A binder for this site on a DUF7352 domain-containing protein faces a mixed surface. Aromatic and aliphatic side chains lie among acidic and basic ones, on both strands and loops. The chemical problem is to cover the nonpolar parts while leaving the charges and exposed backbone with a partner or with access to water.

The target sequence is: MAKMVFRESIRVEPTPQAVLIGQARILHMAQGRTNKSRIDIWFEVDAEERTLEEAARYVFAVPTGSRIADDYVYLGTVVMDDDLVWHIYMEGELASVEQLHPR

The starting binder, a nanobody, is: QVQLVESGGGLVQAGGSLRLSCTASGRTSDIDYVAWFRQAPGKERDRVSAIKWIGGLTWYHDSVKGRFTISRDNAKNTVYLQMNSLKPEDTAVYYCAAAKYSSLLGESEYDYWGQGTQVTVSS

Co-folded model of the target and the binder:
């Protein structure tokens, strides 16, 4: 089955942010090319099923040494062009669109 | 800068259909998402549906899933919202909005906005 790759963009902050990628497979993260203050997240979807549920994954960026809750899922580490290093984590549970408020 | 112009709103009876159009002009290569929002009187503005400018990945609010279809005509830089099986609760001003960077639901993540088009669904 054919695949397509899409990009989402998050702010560099420890407060969880809703990303509407549902169960899509996350491929890579890097400093934003068009907005260097953000981190881009690349994800893969089925090319034939290009409607995603409005169910959020909550992601956040923390510096080295941060305390991380045991049930958070590690996504990757990004070195920004100012040499700061951010570790990207995700909460393990999805939330519906009606539940998307900043935590 | 990007300019967005909505059209296609109007008065329709419950069970009817309308197609909204949103035409983008200017630096359309900056667009990552186009979304339709709606705001009923006294209510907050809510996202109804969204589409990725490239590749056509789509999202729908649960209240419109199965009734509304978002699509893009690449040649015309136009995004459509086909609204079928309309209900009185769909009555609102519908806004087209475009974002450069975000799939987040909040209207603060959208950089460009149209003027809005009224949709009124009578019982």

Residues are numbered sequentially along each chain, without an antibody numbering scheme. All structures and binding outcomes here are computed, not measured. Each round mutates the current lead, initially the starting nanobody, and is compared with it.

## Round 1: L57W and E109W

Binder Leu57, in CDR2, nestles among target Phe6, Phe43, Val45, Arg50 and Leu52, while Glu109, in CDR3, forms a salt bridge with target Arg11. Replacing both with tryptophan is predicted to hurt binding badly, and the lead stays. The complex cannot be placed reliably. An indole may be too large for the leucine's niche, though the second mutation could also contribute.

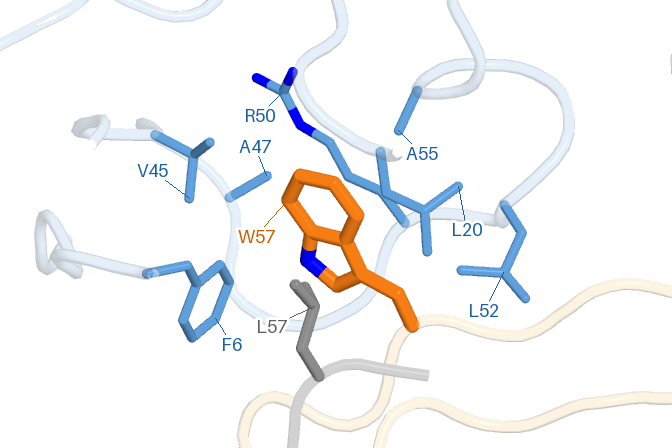
L57W near target Phe6, Val45, Arg50 and Leu52, with the old side chain gray, the new one orange and target residues blue. Only one of the repeated predictions is pictured each time, with dashes for its possible hydrogen bonds; the description keeps to bonds found in a majority of the models.

## Round 2: T58N and S103N

Binder Thr58 pairs its backbone with target Arg50 and Leu52 and hydrogen-bonds to Thr51 and the Arg50 backbone. Ser103, in CDR3, bonds to target Glu8 through both backbone and side chain. The two asparagines are expected to improve binding, and both are carried forward. Asn58 preserves the threonine's bonds and also rests against Thr51, while Asn103 keeps only the backbone bond. The closer fit at 58 is a plausible, but not isolated, cause.

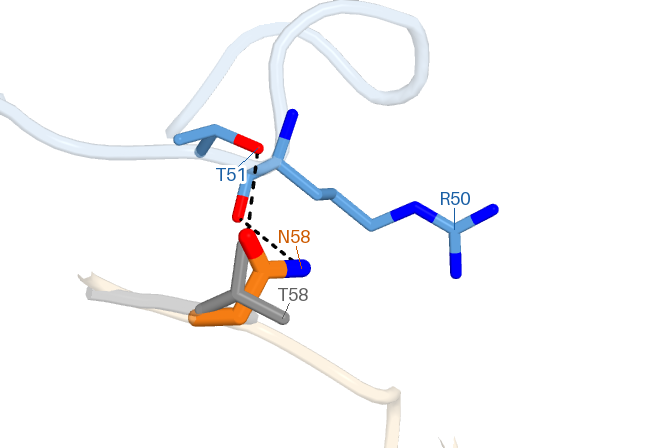
T58N beside target Arg50 and Thr51.

## Round 3: N103F and G106R

Binder Asn103 makes a backbone hydrogen bond to target Glu8, and Gly106 has no lasting contact. The mutant is predicted to bind more weakly than the current lead and is dropped. Phe103 reaches target Leu20, but Arg106, lying against target Pro102, brings positive charge close to Arg11. Binder Arg47 loses its salt bridge to target Glu54, and binder Trp59 loses its bond to the Leu20 backbone. Repulsion and added bulk may together unsettle the interface.

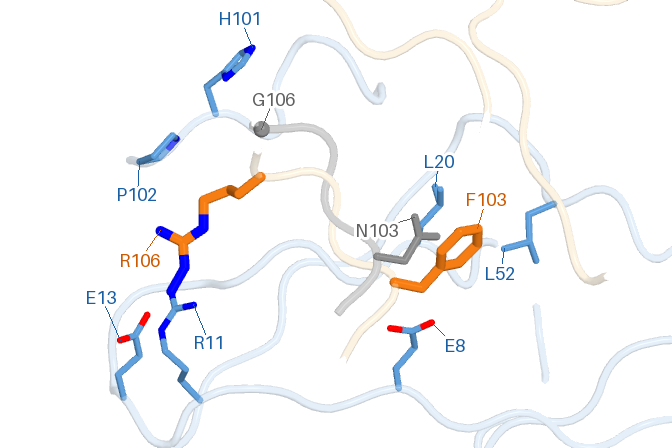
N103F and G106R with target Glu8, Arg11, Leu20 and Pro102.

## Round 4: L105F and E109Q

Binder Leu105 lies against target Leu20, Val97 and Leu100, and Glu109 pairs with target Arg11. After these mutations, the target should be bound about as well as by the current lead, which is retained. Phe105 extends its reach to target Ala18 and Ala56, whereas neutral Gln109 finds no steady partner and binder Asn103 loses its bond to Glu8. Extra nonpolar contact may offset the polar losses, or neither may matter much.

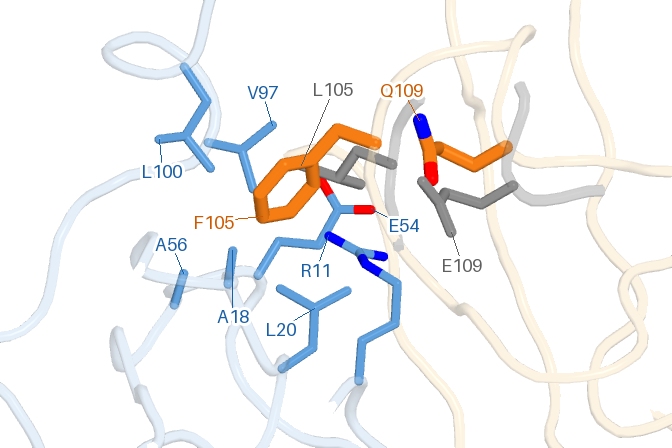
L105F and E109Q with target Arg11, Ala18, Leu20, Val97 and Leu100.

## Round 5: G56E and N103V

Binder Gly56, in CDR2, only grazes target Arg50, and Asn103 bonds to target Glu8. Prediction places the mutant far below the current lead, so it is discarded. Glu56 forms no salt bridge with Arg50, Val103 merely brushes Glu8, and binder Asn58 loses a hydrogen bond to the Arg50 backbone. The CDR2 loop may need glycine's conformational freedom, though the valine's share is unknown.

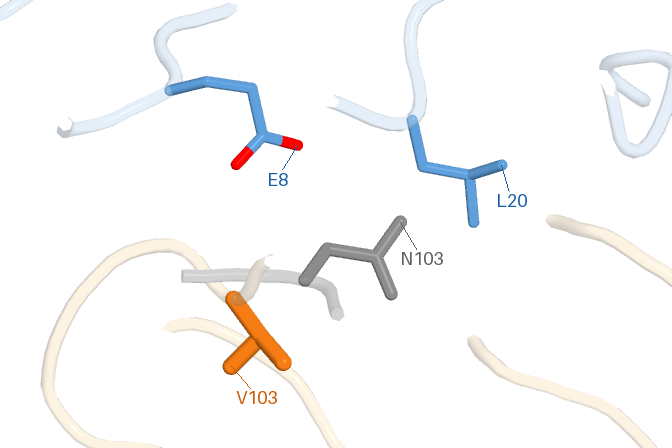
N103V near target Glu8 and Leu20.

## Round 6: I54Y and L105R

Binder Ile54, in CDR2, makes glancing contact with target Phe6, while Leu105 meets target Leu20, Val97 and Leu100. The modelled effect on binding is severely harmful, and the lead stands. No trustworthy binding mode emerges. A charged arginine would poorly suit a nonpolar patch that accommodates leucine and phenylalanine, but the larger tyrosine may also interfere.

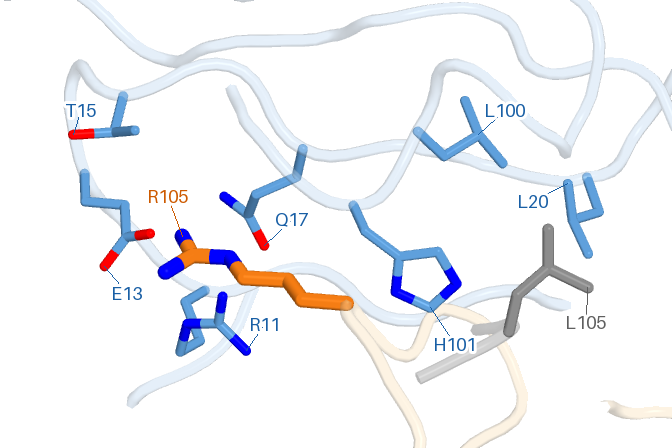
L105R laid onto the earlier design's pose, near target Arg11, Leu20 and Leu100.

## Round 7: Y33Q and G56P

Binder Tyr33, beside CDR1 residue Asp32, hydrogen-bonds to target Glu8, and Gly56 sits just within reach of target Arg50. These mutations are expected to weaken binding greatly and are not kept. The binder's position becomes uncertain. Proline restricts the backbone, so the result fits a need for glycine at 56 without establishing it.

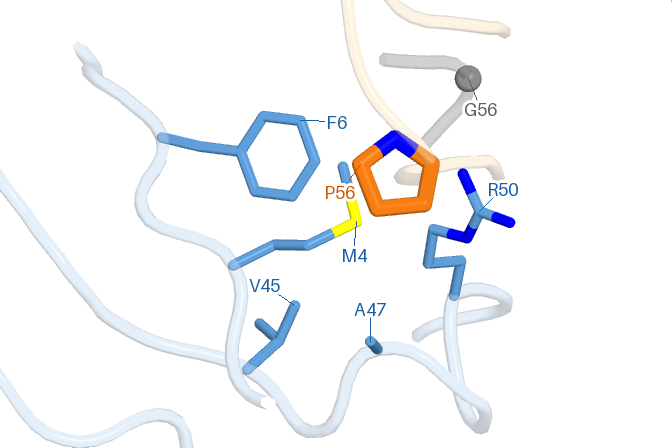
G56P laid onto the earlier design's pose, near target Met4, Phe6, Val45 and Arg50.

## Round 8: N103G and L104N

In CDR3, binder Asn103 bonds through its backbone to target Glu8, and Leu104 rests on target Ala18. This mutant is predicted to bind more strongly and becomes the current lead. Gly103 all but lets go of Glu8, while Asn104 bonds to the Ala18 backbone. Nearby, binder Ser102 now bonds to Glu8, and Tyr101 gains a backbone bond to target Arg7 and contact with Thr34. A more flexible loop may let these neighbours settle better, although the mutations cannot be credited separately.

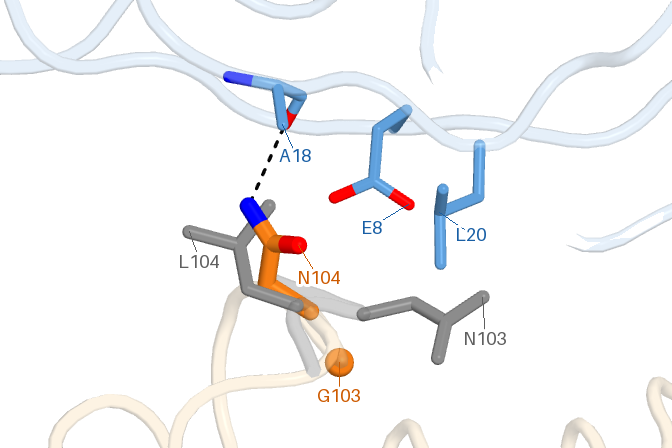
N103G and L104N with target Glu8, Ala18 and Leu20.

## Round 9: N58L and Y101V

Binder Asn58 hydrogen-bonds along target Arg50, Thr51 and Leu52. Tyr101 bonds to target Arg7 through its backbone and lies against Thr34, Asn35 and Arg38. With these mutations, the model has the target bound far worse than by the current lead, which remains. Leu58 keeps the backbone pairing and touches Thr51 but loses the side-chain hydrogen bonds. Val101 keeps only the Arg7 bond, apparently too short to reach the tyrosine's other partners. Either loss could be costly.

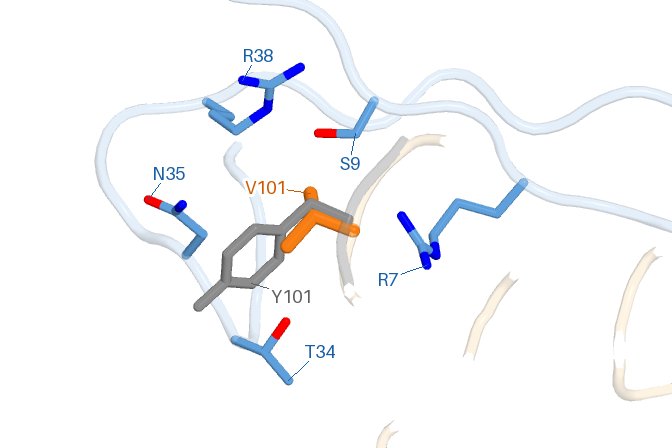
Y101V with target Arg7, Thr34, Asn35 and Arg38.

## Round 10: N58T and Y101L

Binder Asn58 both bonds to and leans on target Thr51, while Tyr101 spans target Arg7, Thr34, Asn35 and Arg38. The pair ranks far below the current lead in predicted binding and is set aside. Thr58 retains the hydrogen bonds but not the close fit. Leu101 touches Asn35 and Arg38 but loses Arg7 and Thr34. Binder Ser102 releases target Glu8 and Ser9, though Lys52 gains a salt bridge to Glu8. The tyrosine may help hold this stretch of CDR3 in place.

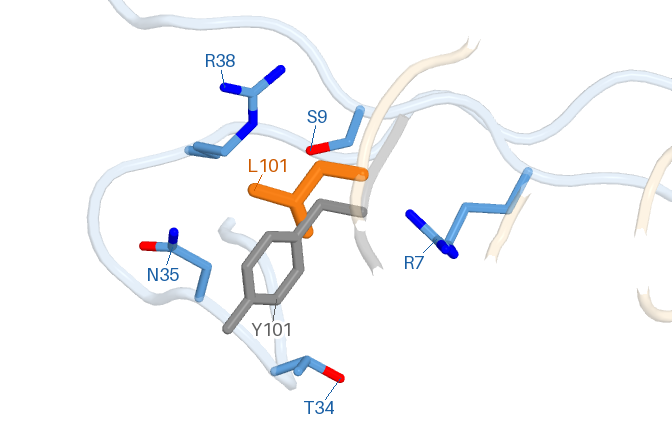
Y101L with target Arg7, Ser9, Thr34, Asn35 and Arg38.

## Round 11: G55A and L57R

Binder Gly55 makes a backbone hydrogen bond to target Arg50, and Leu57 fills the niche by target Phe6, Phe43 and Val45. Computation indicates that the mutations hurt binding greatly, so neither is kept. No dependable complex is obtained. Arginine would put positive charge in a largely nonpolar site beside Arg50, and even alanine's methyl group might disturb the loop.

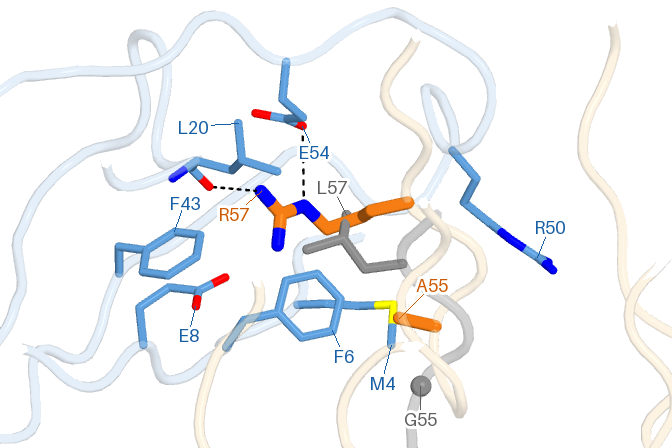
G55A and L57R near target Phe6, Phe43 and Arg50.

## Round 12: W59M and S102H

Binder Trp59, in CDR2, covers target Leu20, Leu52 and Glu54 and bonds to the Leu20 backbone. Ser102 hydrogen-bonds to target Glu8 and the Ser9 backbone. The mutations are expected to weaken binding sharply, leaving the lead unchanged. Met59 still makes nonpolar contacts but lacks the indole's hydrogen-bond donor, and His102 scarcely meets the serine's partners. The binder shifts, breaking the salt bridges from its Asp32 and Arg47 to target Arg7 and Glu54. The lost hydrogen bonds probably help fix its orientation.

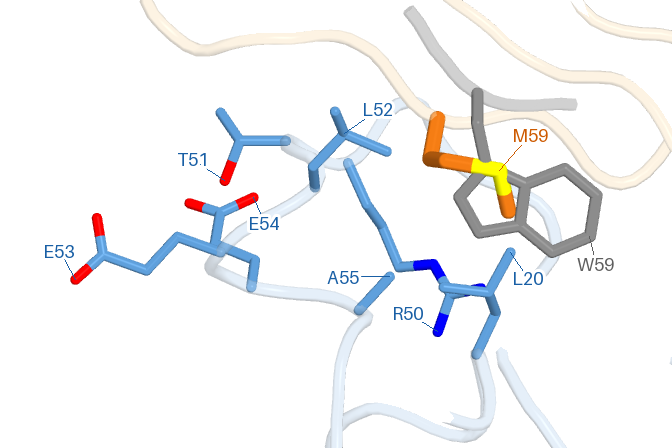
W59M with target Leu20, Arg50, Leu52, Glu54 and Ala55.

## Round 13: Y33I and L57I

Binder Tyr33 touches and bonds to target Glu8, and Leu57 sits against target Phe6, Phe43, Val45, Arg50 and Leu52. The double isoleucine mutant is predicted to bind far more weakly and is dropped. Its placement is unreliable. Isoleucine is leucine's size but branches nearer the backbone, so the niche may select for shape, unless the mutation at 33 is responsible.

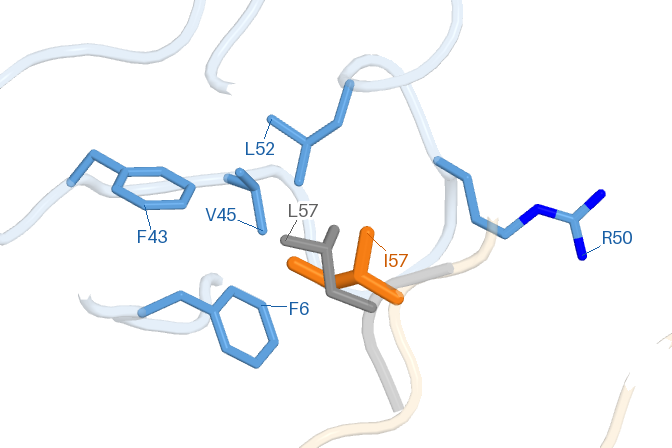
L57I among target Phe6, Phe43, Val45, Arg50 and Leu52.

## Round 14: G55W and E109A

Binder Gly55 bonds through its backbone to target Arg50, and Glu109 now pairs with both target Arg11 and Arg38. After the mutations, the target is expected to be bound much worse, and the lead holds. The model settles on no credible arrangement. Tryptophan may crowd or distort CDR2, while alanine cannot form the salt bridges.

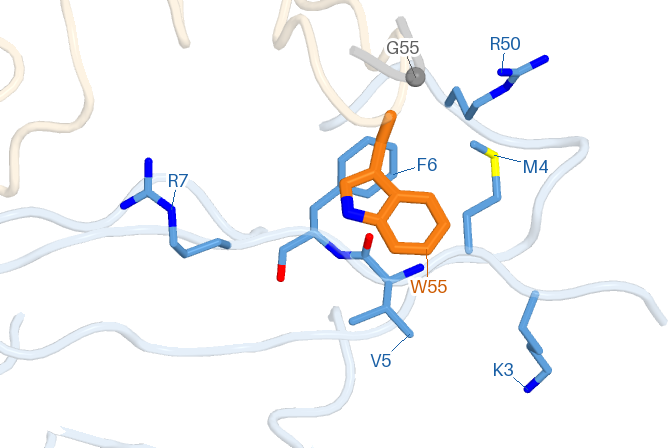
G55W laid onto the earlier design's pose, near target Met4, Phe6 and Arg50.

## Round 15: Y33L and N104S

Binder Tyr33 lies against target Glu8 and bonds to it, while Asn104 bonds to the target Ala18 backbone. Prediction places this mutant above the current lead, and both mutations are carried forward. Leu33 has no persistent target contact, and Ser104 only skims target Leu20. Binder Lys52, however, gains a salt bridge with Glu8 and is no longer close to the like charge of target Arg7. Removing the tyrosine may make room for the lysine, but the same bridge appears in round 10, so it cannot guarantee a gain.

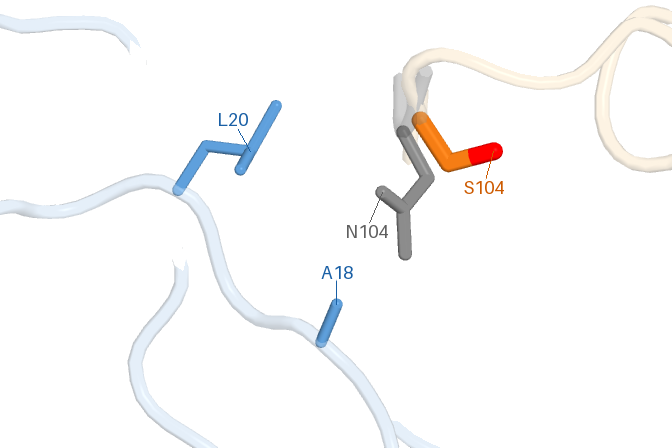
N104S near target Ala18 and Leu20.

## Round 16: D32P and I54L

Binder Asp32 forms a salt bridge with target Arg7 while lying near the like-charged Glu8, and Ile54 lightly touches target Phe6. The mutations are predicted to do great harm to binding and are discarded. The complex has no well-defined geometry. Proline removes the charge and constrains CDR1, making it the likelier cause, though the leucine is not tested alone.

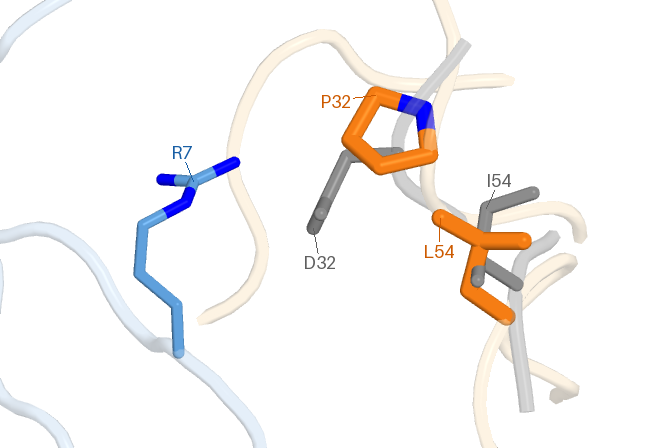
D32P and I54L laid onto the earlier design's pose, with target Arg7.

## Round 17: N58T and Y101L

The mutations of round 10 recur on the newer lead, where binder Asn58 still fits against target Thr51 and Tyr101 contacts target Arg7, Asn35 and Arg38. They are expected to weaken binding, less severely than before, and are not kept. Thr58 again loses the close fit. Leu101 touches target Ser9, Asn35 and Arg38 but gives up the Arg7 bond. Binder Ser102 no longer rests on Ser9, and Glu109 loses its bridge to Arg38, again suggesting that the tyrosine supports neighbouring contacts.

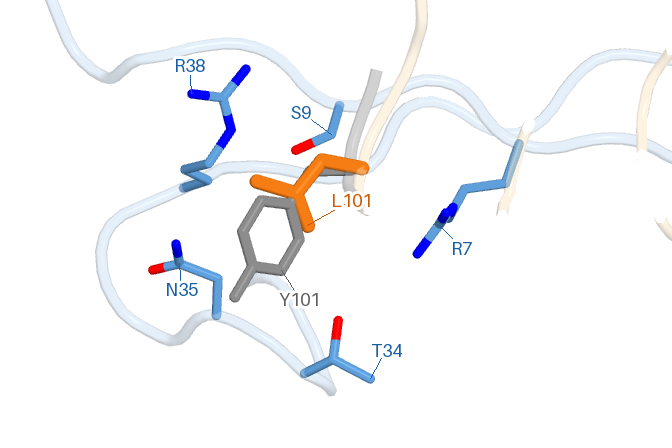
Y101L in the newer lead, with target Arg7, Ser9, Asn35 and Arg38.

## What the target wants

The best design overall comes from round 15 and differs from the start by Y33L, T58N, S103G and L104S. Its interface is modelled with confidence, and its predicted binding is far better than the starting nanobody's.

Its sequence is: QVQLVESGGGLVQAGGSLRLSCTASGRTSDIDLVAWFRQAPGKERDRVSAIKWIGGLNWYHDSVKGRFTISRDNAKNTVYLQMNSLKPEDTAVYYCAAAKYSGSLGESEYDYWGQGTQVTVSS

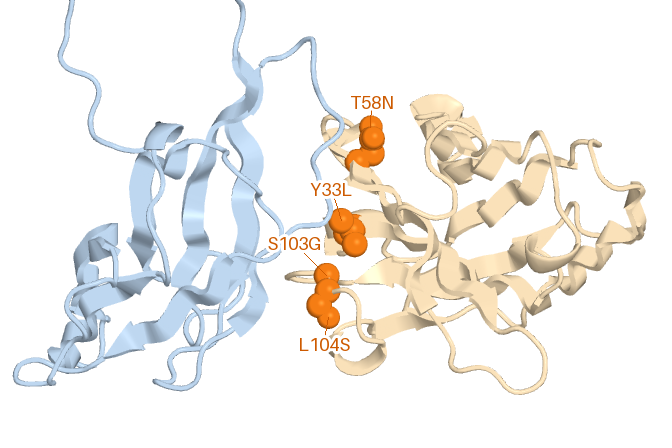
The final complex, with the target pale blue, the binder pale orange and side chains that differ from the start as orange spheres.

Because mutations came in pairs, preferences at single positions remain inferences. In the binder's CDR2, the predictions favor glycines at 55 and 56 and leucine at 57, in the niche around target Phe6, Phe43 and Val45. They favor a small polar side chain, preferably asparagine, at 58 along target Arg50 to Leu52, and tryptophan at 59 to cover target Leu20 and bond to its backbone.

In CDR3, they favor Tyr101 against target Asn35 and Arg38, Ser102 bonding to target Glu8 and Ser9, small residues at 103 and 104, and a nonpolar side chain at 105 near target Leu20. Leucine serves at binder position 33 without a direct contact. Complementary charges complete the interface: binder Asp32 with target Arg7, Lys52 with Glu8, Arg47 with Glu54, Lys65 with Glu53, and Glu109 with Arg11 and Arg38, although the charge at 109 may be negotiable.

The predictions argue against altering the size or shape of binder residues 55 to 57, putting proline at 32 or 56, replacing the rings at 59 and 101 with aliphatic groups, or adding positive charge at 105 or 106.